Interviewer: The target is the calponin-homology domain of Caenorhabditis elegans Dystrophin-1: EKLSEAIKQWCIEVMKSYEEIDVYDFTSSFRDGHAFNYLIHSYDRKLINLTKTAEMSAIDRIENAFAVAEKTWNVPRLLNPKDLHSDQLDSHSVLCYLMSLYLAMI

The starting binder is a nanobody, numbered sequentially along its chain: QVQLVESGGGLVRTGGSLRLSCAASGSSLKGKITKWYRQAPGLQREWIATIILEYIPEYASSVEGRFTGSRENEETVYLYLNNLEPEDTAVYYCEVVDVRRGLSYWGQGTQVTVSS

Here is the predicted structure of the unmutated complex.
Amino acid sequence: EKLSEAIKQWCIEVMKSYEEIDVYDFTSSFRDGHAFNYLIHSYDRKLINLTKTAEMSAIDRIENAFAVAEKTWNVPRLLNPKDLHSDQLDSHSVLCYLMSLYLAMI
Amino acid sequence: QVQLVESGGGLVRTGGSLRLSCAASGSSLKGKITKWYRQAPGLQREWIATIILEYIPEYASSVEGRFTGSRENEETVYLYLNNLEPEDTAVYYCEVVDVRRGLSYWGQGTQVTVSS
């Protein structure tokens, strides 16, 4: 099995529990920062305050998820939040981060 | 500390093949992400492959079908470069991401030169 397919299915399955979100790629689907926080929240709801993340900017949401993952599991900062809004972003960069997050959580 | 050593680079003619290796001394690569990059003169470093045990390797479109990554033991990852072209000339690097420790390690690179 390809890791990219496993990660995609993981994201799709998690998002079933959260309204108004589709994950269909590894770039635009993550740009607003919600998906990263939902993945962590689905593991342990105490790690993410969804009321607060709803009020954040996109960049702040992404930073919140990256900071929580780093503190909780030592997930390395393979992306910076600004990278999600760069026109040079490719899907591989997001996928590598998600692979690191997924492997740390299991 | 993990030390990474790339090897297997060299001079080959167009259409030739090389096998690169990324070896970790004193540590297992199990559960770690191994990534290959290359950097041609005057260009930015380009991701080309990701290899992790238990999963099928993934490749950049520029090399898919010609390059094959493999992990045959817990200490070494290989990258087989086939049907090489002059545009593949670059220094090739491996990076290992240790997700448990939150660290990444880089090798020093190995030069691949493809002549006509």
């Amino acid at each position: 099995e390809k890791l990219s397919e496993a990660i995609k299915q993981w994201c799709i399955e998690v998002m079933k529990s959260y309204e108004e979100i589709d994950v269909y790629d590894f770039t635009s689907s993550f740009r607003d920062g919600h998906a990263f926080n939902y993945l962590i929240h689905s593991y342990d709801r105490k790690l993410i305050n969804l009321t607060k993340t709803a009020e954040m900017s996109a960049i702040d949401r992404i930073e919140n998820a990256f900071a929580v993952a780093e503190k909780t599991w030592n997930v390395p900062r393979l992306l910076n939040p600004k990278d999600l809004h760069s026109d040079q972003l490719d899907s591989h960069s997001v996928l590598c981060y998600l692979m690191s997050l997924y492997l740390a959580m299991i | 500390q993990v030390q990474l050593v790339e090897s297997g680079g060299g001079l080959v003619r167009t259409g030739g093949s090389l096998r690169l290796s990324c070896a970790a001394s004193g540590s297992s690569l199990k559960g770690k992400i191994t990534k290959w990059y290359r950097q041609a003169p005057g260009l930015q470093r380009e991701w080309i492959a990701t290899i992790i045990l238990e999963y099928i390797p993934e490749y950049a479109s520029s090399v898919e079908g010609r390059f094959t990554g493999s992990r045959e033991n817990e200490e070494t990852v290989y990258l087989y470069l086939n049907n090489l072209e002059p545009e593949d000339t670059a220094v090739y690097y491996c990076e290992v991401v240790d997700v448990r420790r939150g660290l990444s390690y880089w090798g020093q690179g190995t030069q691949v030169t493809v002549s006509s």

Which site are we discussing?

Designer: It includes the target's helical residues L3, S4, A6, H92, S93, C96, M99, S100 and L103, and its loop residues E1, K2, P76, L78, D87, Q88 and D90. Every structure and outcome here is a computed prediction, with no assay behind it. Each mutant is compared with the reference, the best design so far. Initially that is the starting nanobody, which the model cannot place reliably.

Interviewer: What do the binder mutations E58L in CDR2 and V97I in CDR3 do together?

Designer: Neither original residue has a known partner. The mutant is less likely to bind, by the model, and its position remains uncertain, so contacts offer no explanation.

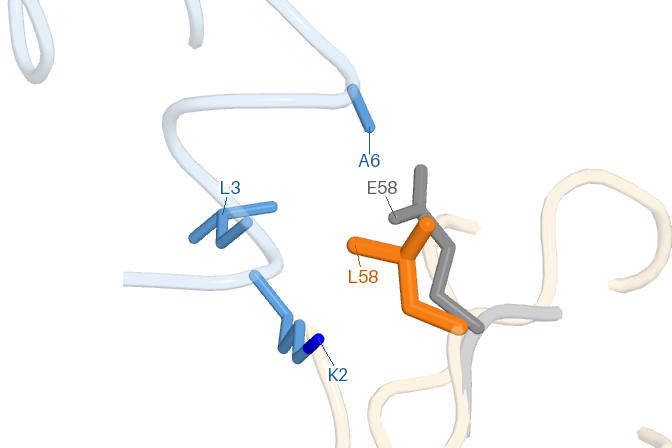
E58L near target K2, L3 and A6, with the old side chain gray, the new one orange and target residues blue. The close-ups each come from a single predicted structure, whose polar contacts are dashed; the description keeps to bonds found in a majority of the models.

Interviewer: What about V97L alone?

Designer: V97 has no established contacts, and the calculation disfavors the larger leucine. There is still no dependable pose, and the starting design stays the reference.

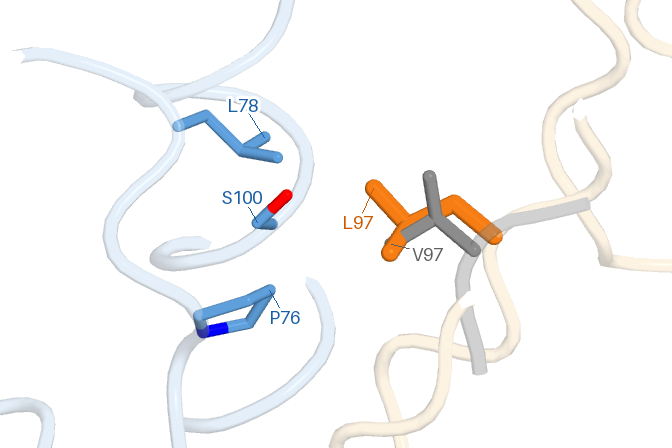
V97L with target P76, L78 and S100.

Interviewer: And G102W, in CDR3?

Designer: This replaces a flexible glycine, partners unknown, with a bulky aromatic. The model makes it less likely to bind and finds no settled placement.

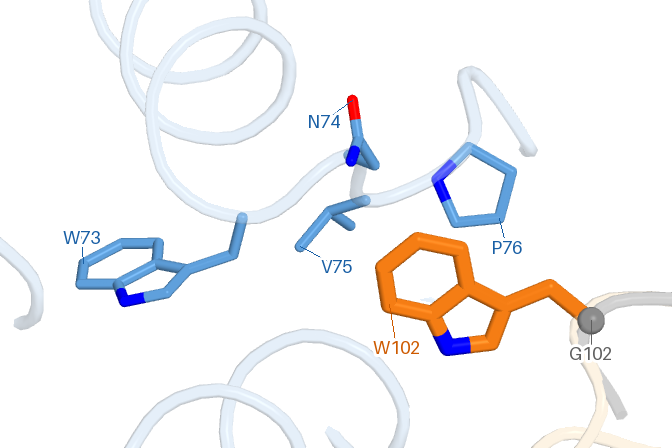
G102W with target W73, N74, V75 and P76.

Interviewer: How do T50E and I56W fare in CDR2?

Designer: Again, the old residues have no defined contacts. The pair is disfavored by the calculation. With the complex unresolved, I cannot separate the added charge from the added bulk.

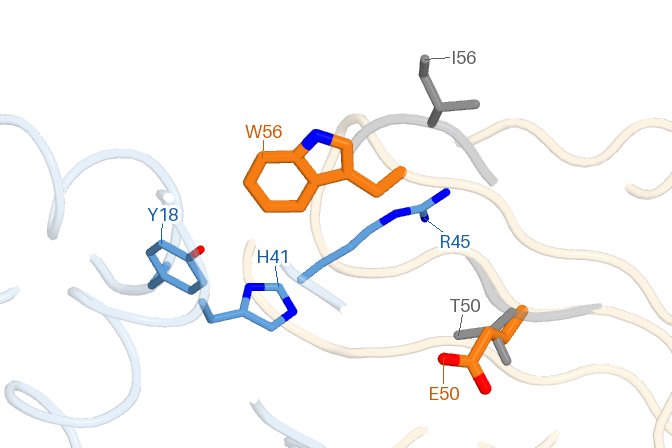
T50E and I56W with target Y18, H41 and R45.

Interviewer: What about I33M in CDR1 with E58D?

Designer: Neither I33 nor E58 has an assignable partner. This mutant is far more likely to bind, by the model, and becomes the reference. A clear pose appears, with M33 against the target's L3 and C96. D58 rests against target K2 and H92 and hydrogen-bonds to both the side chain and backbone of S4.

Flexible methionine plausibly fits the nonpolar patch, while short aspartate suits the hydrogen-bond donors near a helix's start. The mutations arrive together, so neither gets sole credit.

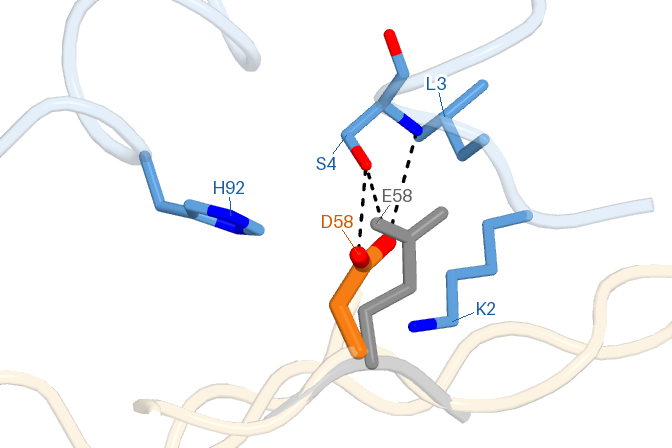
E58D with target K2, L3, S4 and H92.

Interviewer: With both carried forward, what does Y55F do?

Designer: Y55, in CDR2, lies against the target's K2 and L3. Removing its hydroxyl is strongly disfavored by the calculation, and the pose becomes unreliable. No hydrogen bond is identified for that hydroxyl, so the contacts leave the size of the loss unexplained.

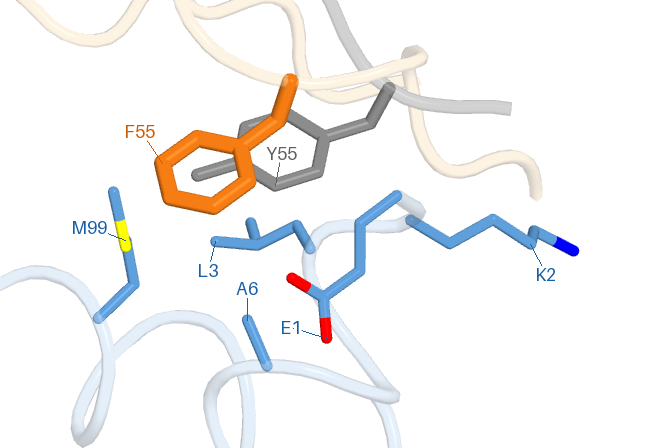
Y55F with target E1, K2, L3, A6 and M99.

Interviewer: And V99D with R100Y, in CDR3?

Designer: V99 nestles against target L78, C96 and S100, with a backbone hydrogen bond to S100. R100 only grazes target P76 and L103. By the model, the mutant is much less likely to bind, and it has no clear placement. Putting a charge against a largely nonpolar patch may be costly, though the tyrosine could also contribute.

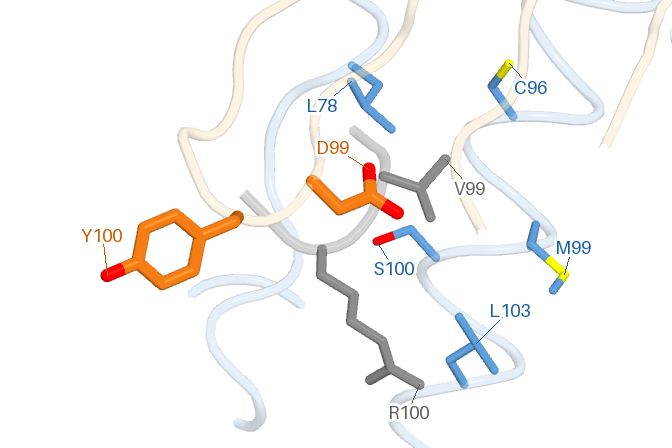
V99D and R100Y with target L78, C96, M99, S100 and L103.

Interviewer: What if the only mutation is R100H?

Designer: That changes the arginine brushing P76 and L103, and the calculation disfavors it. Binder H100 and R101 both gain backbone hydrogen bonds to target N74, but Y55 loses its contact with K2. The new bonds apparently do not make up for the rearrangement.

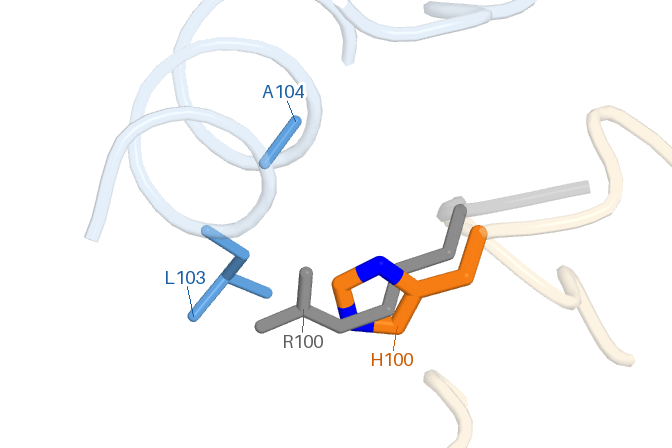
R100H with target L103 and A104.

Interviewer: What happens with V97A?

Designer: In the reference, V97 sits against the target's C96. The alanine mutant is far less likely to bind, by the model, and no firm pose survives. Alanine is probably too small to fill that space.

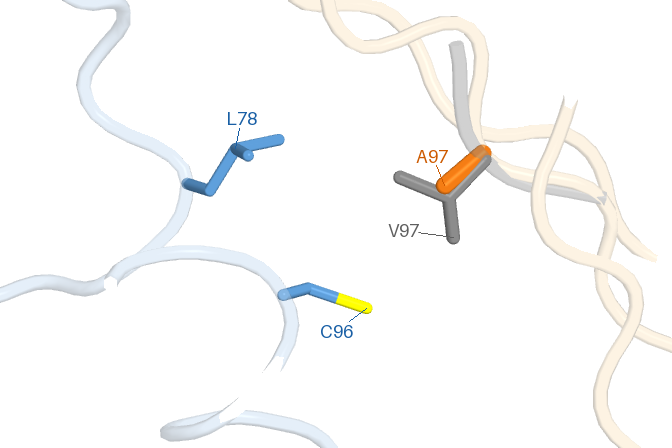
V97A with target L78 and C96.

Interviewer: And R100G?

Designer: It removes the side chain that skims P76 and L103. The calculation heavily disfavors this, leaving the placement uncertain. Such light contacts hardly explain it. Arginine may help shape CDR3 in a way that neither glycine nor histidine reproduces.

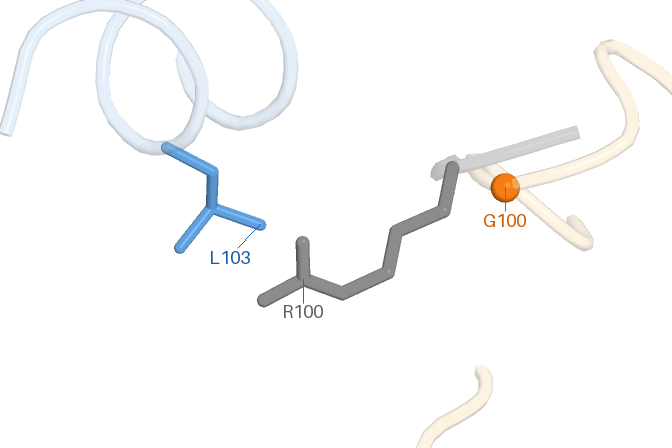
R100G with target L103.

Interviewer: How about Y55F combined with D58E?

Designer: Y55 covers target K2 and L3, while D58 touches K2 and H92 and bonds to S4. The model rates this pair much less likely to bind and cannot position it. The longer glutamate might misplace the carboxylate, but Y55F alone already loses the pose, so the cost of D58E is unknown.

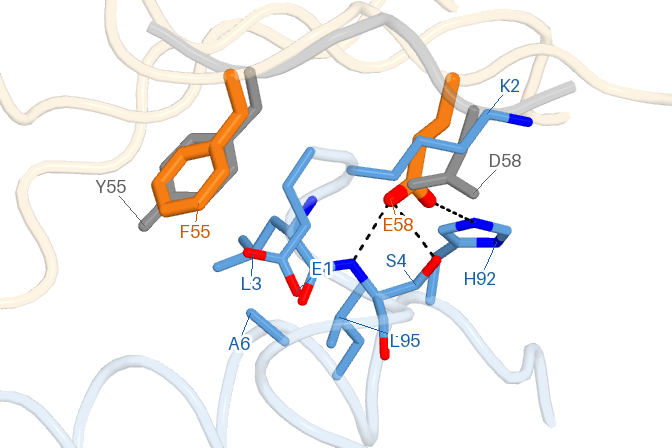
Y55F and D58E with target E1, K2, L3, S4, A6, H92 and L95.

Interviewer: What does K35R do in CDR1?

Designer: K35 leans on target C96. Although the charge is preserved, the mutation is disfavored by the calculation. R35 leaves C96 and only brushes H92 and S93, while D58 adds a hydrogen bond to the backbone of target L3. Arginine's broad tip may fit less well than slender lysine.

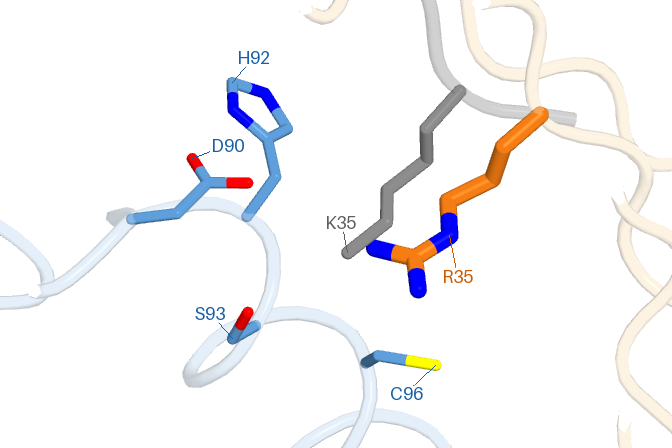
K35R with target D90, H92, S93 and C96.

Interviewer: And V97I by itself, on this reference?

Designer: It enlarges the valine that meets C96. The mutant is less likely to bind, by the model. I97 touches target L78 instead, and Y55 trades target K2 for A6. With alanine and, in the starting design, leucine also losing, I infer that valine's size and shape suit this position.

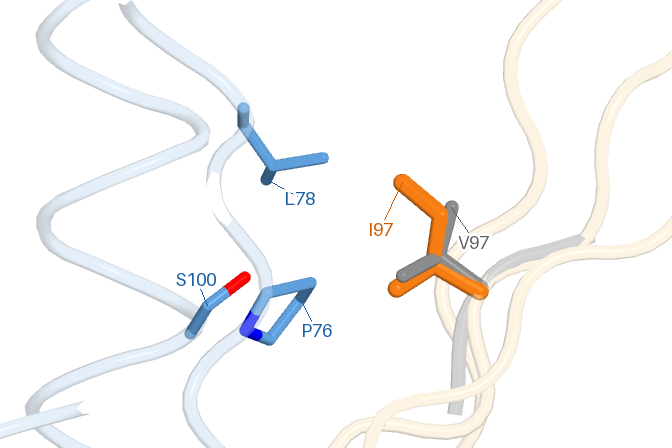
V97I with target P76, L78 and S100.

Interviewer: What about P57E, in CDR2?

Designer: P57 makes only glancing contact with the target's K2. Glutamate is strongly disfavored by the calculation and gives no trustworthy pose, despite the nearby positive charge. Proline's rigid backbone may hold neighboring binder residues, including D58, in place.

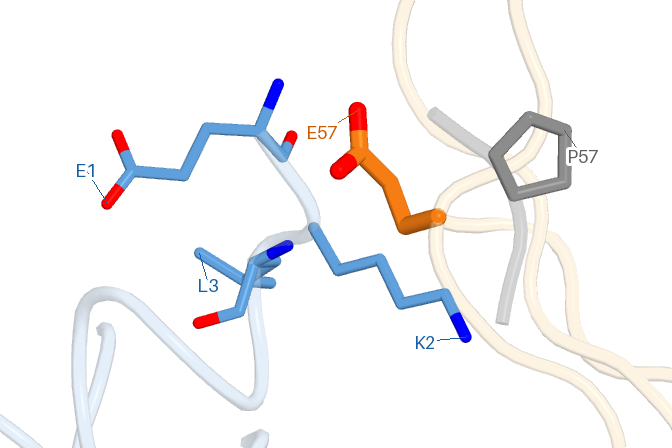
P57E with target E1, K2 and L3.

Interviewer: How does R101V fare in CDR3?

Designer: R101 just reaches target P76. The mutant is more likely to bind, by the model, and becomes the reference. V101 touches P76 just as lightly, while framework residue Q44 gains contact with target Q88. The benefit may be indirect, since the local contacts do not account for it.

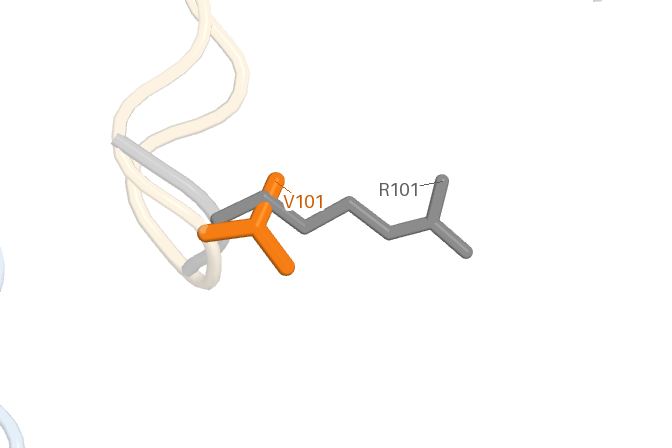
R101V, with no target residue close enough to be drawn.

Interviewer: With V101 retained, what does P57S do?

Designer: It replaces the proline at the edge of K2 with a small, neutral residue. The model finds it far less likely to bind, with no reliable placement. Serine and glutamate both lose the pose, which points toward a need for proline's backbone constraint.

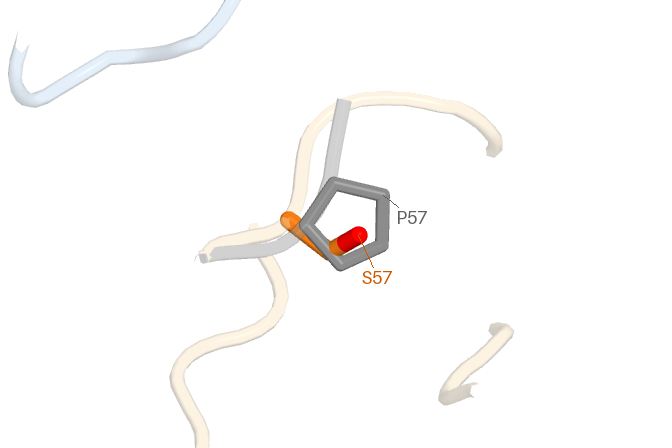
P57S, with no target residue close enough to be drawn.

Interviewer: And V99L together with G102K?

Designer: V99 contacts target L78, C96 and S100, including the backbone bond, while G102 skims P76 and L78. The calculation strongly disfavors the pair, and the pose shifts. L99 keeps L78 and C96 and reaches S93, but loses S100. Salt bridges form from K102 to target D83 and from K35 to target D90, and binder M33 and I52 meet H92.

However, M33 leaves L3 and C96, and K35 also leaves C96. The original packing seems worth more than the new charge pairs, though either mutation could drive the shift.

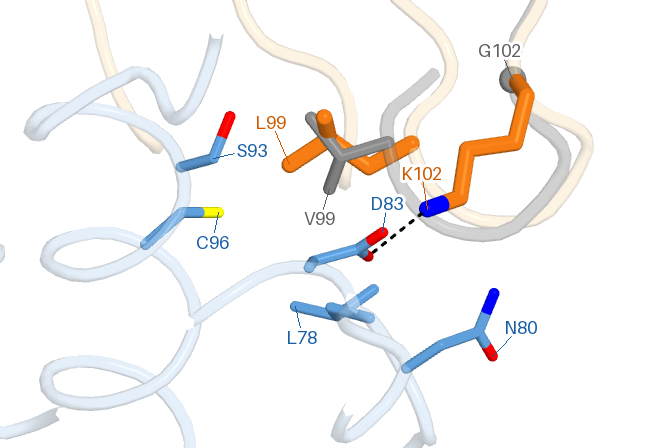
V99L and G102K with target L78, N80, D83, S93 and C96.

Interviewer: What about M33I with Y55K?

Designer: M33 lies on target L3 and C96, and Y55 on K2 and L3. By the model, this mutant is much less likely to bind, and its placement is unclear. Both mutations disturb the cover over L3, and lysine may also be repelled by K2. Their effects cannot be separated.

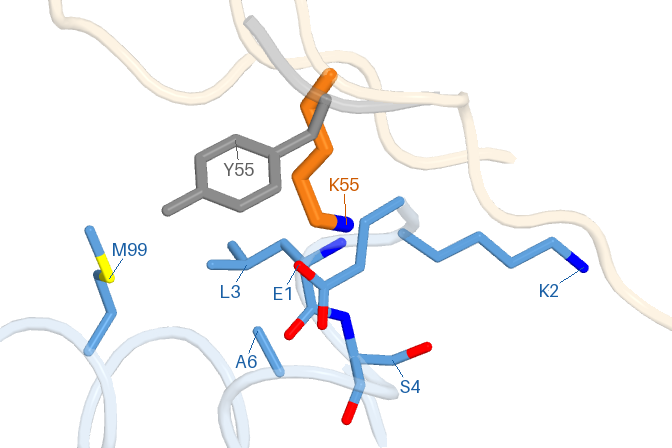
Y55K with target E1, K2, L3, S4, A6 and M99.

Interviewer: And I56K, in CDR2?

Designer: I56 rests on target E1 and K2, and its backbone hydrogen-bonds to the backbone of E1. The mutation is favored by the calculation and joins the reference. K56 keeps all those contacts. Lysine may suit this polar edge beside acidic E1, but no salt bridge appears, so the reason is tentative.

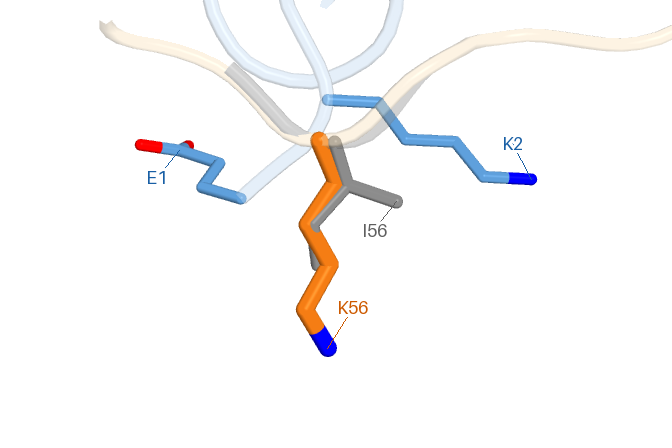
I56K with target E1 and K2.

Interviewer: Which design comes out best overall?

Designer: The one carrying I33M, I56K, E58D and R101V. It is far more likely to bind than the start, by the model, and its predicted interface is confident. Its sequence is: QVQLVESGGGLVRTGGSLRLSCAASGSSLKGKMTKWYRQAPGLQREWIATIILEYKPDYASSVEGRFTGSRENEETVYLYLNNLEPEDTAVYYCEVVDVRVGLSYWGQGTQVTVSS

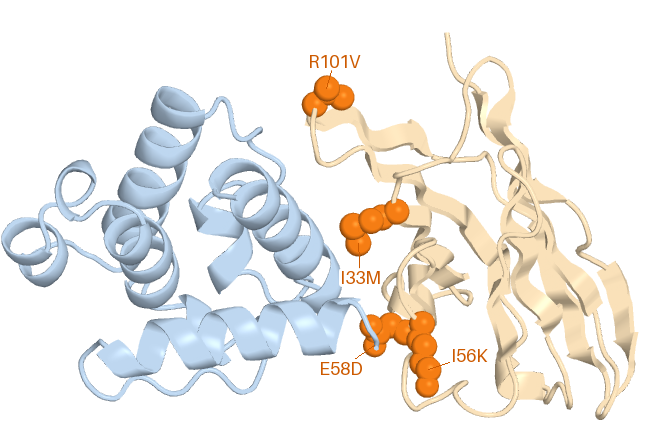
The final complex, with the target pale blue, the binder pale orange and side chains that differ from the start as orange spheres.

Interviewer: What does this target want from a binder?

Designer: The predictions favor closely fitted packing around its L3, L78 and C96, supplied by flexible M33, slender K35, I52 and compact V97 and V99. At the target's N-terminal end, they favor tyrosine at binder position 55, lysine at 56, proline at 57 and aspartate at 58, bonding to S4. In CDR3, they favor keeping R100, which finally rests on target L103, beside valine at 101.

Polar contacts complete the modelled interface, although their individual worth is untested. Binder Y37 hydrogen-bonds to target D90 and T50 to H92, W47 lies against both partners, and binder E64 forms a salt bridge with K2.

The predictions argue against resizing V97, replacing P57 or R100, or gaining salt bridges at the expense of packing on L3 and C96. Even conservative mutations such as Y55F and K35R are disfavored.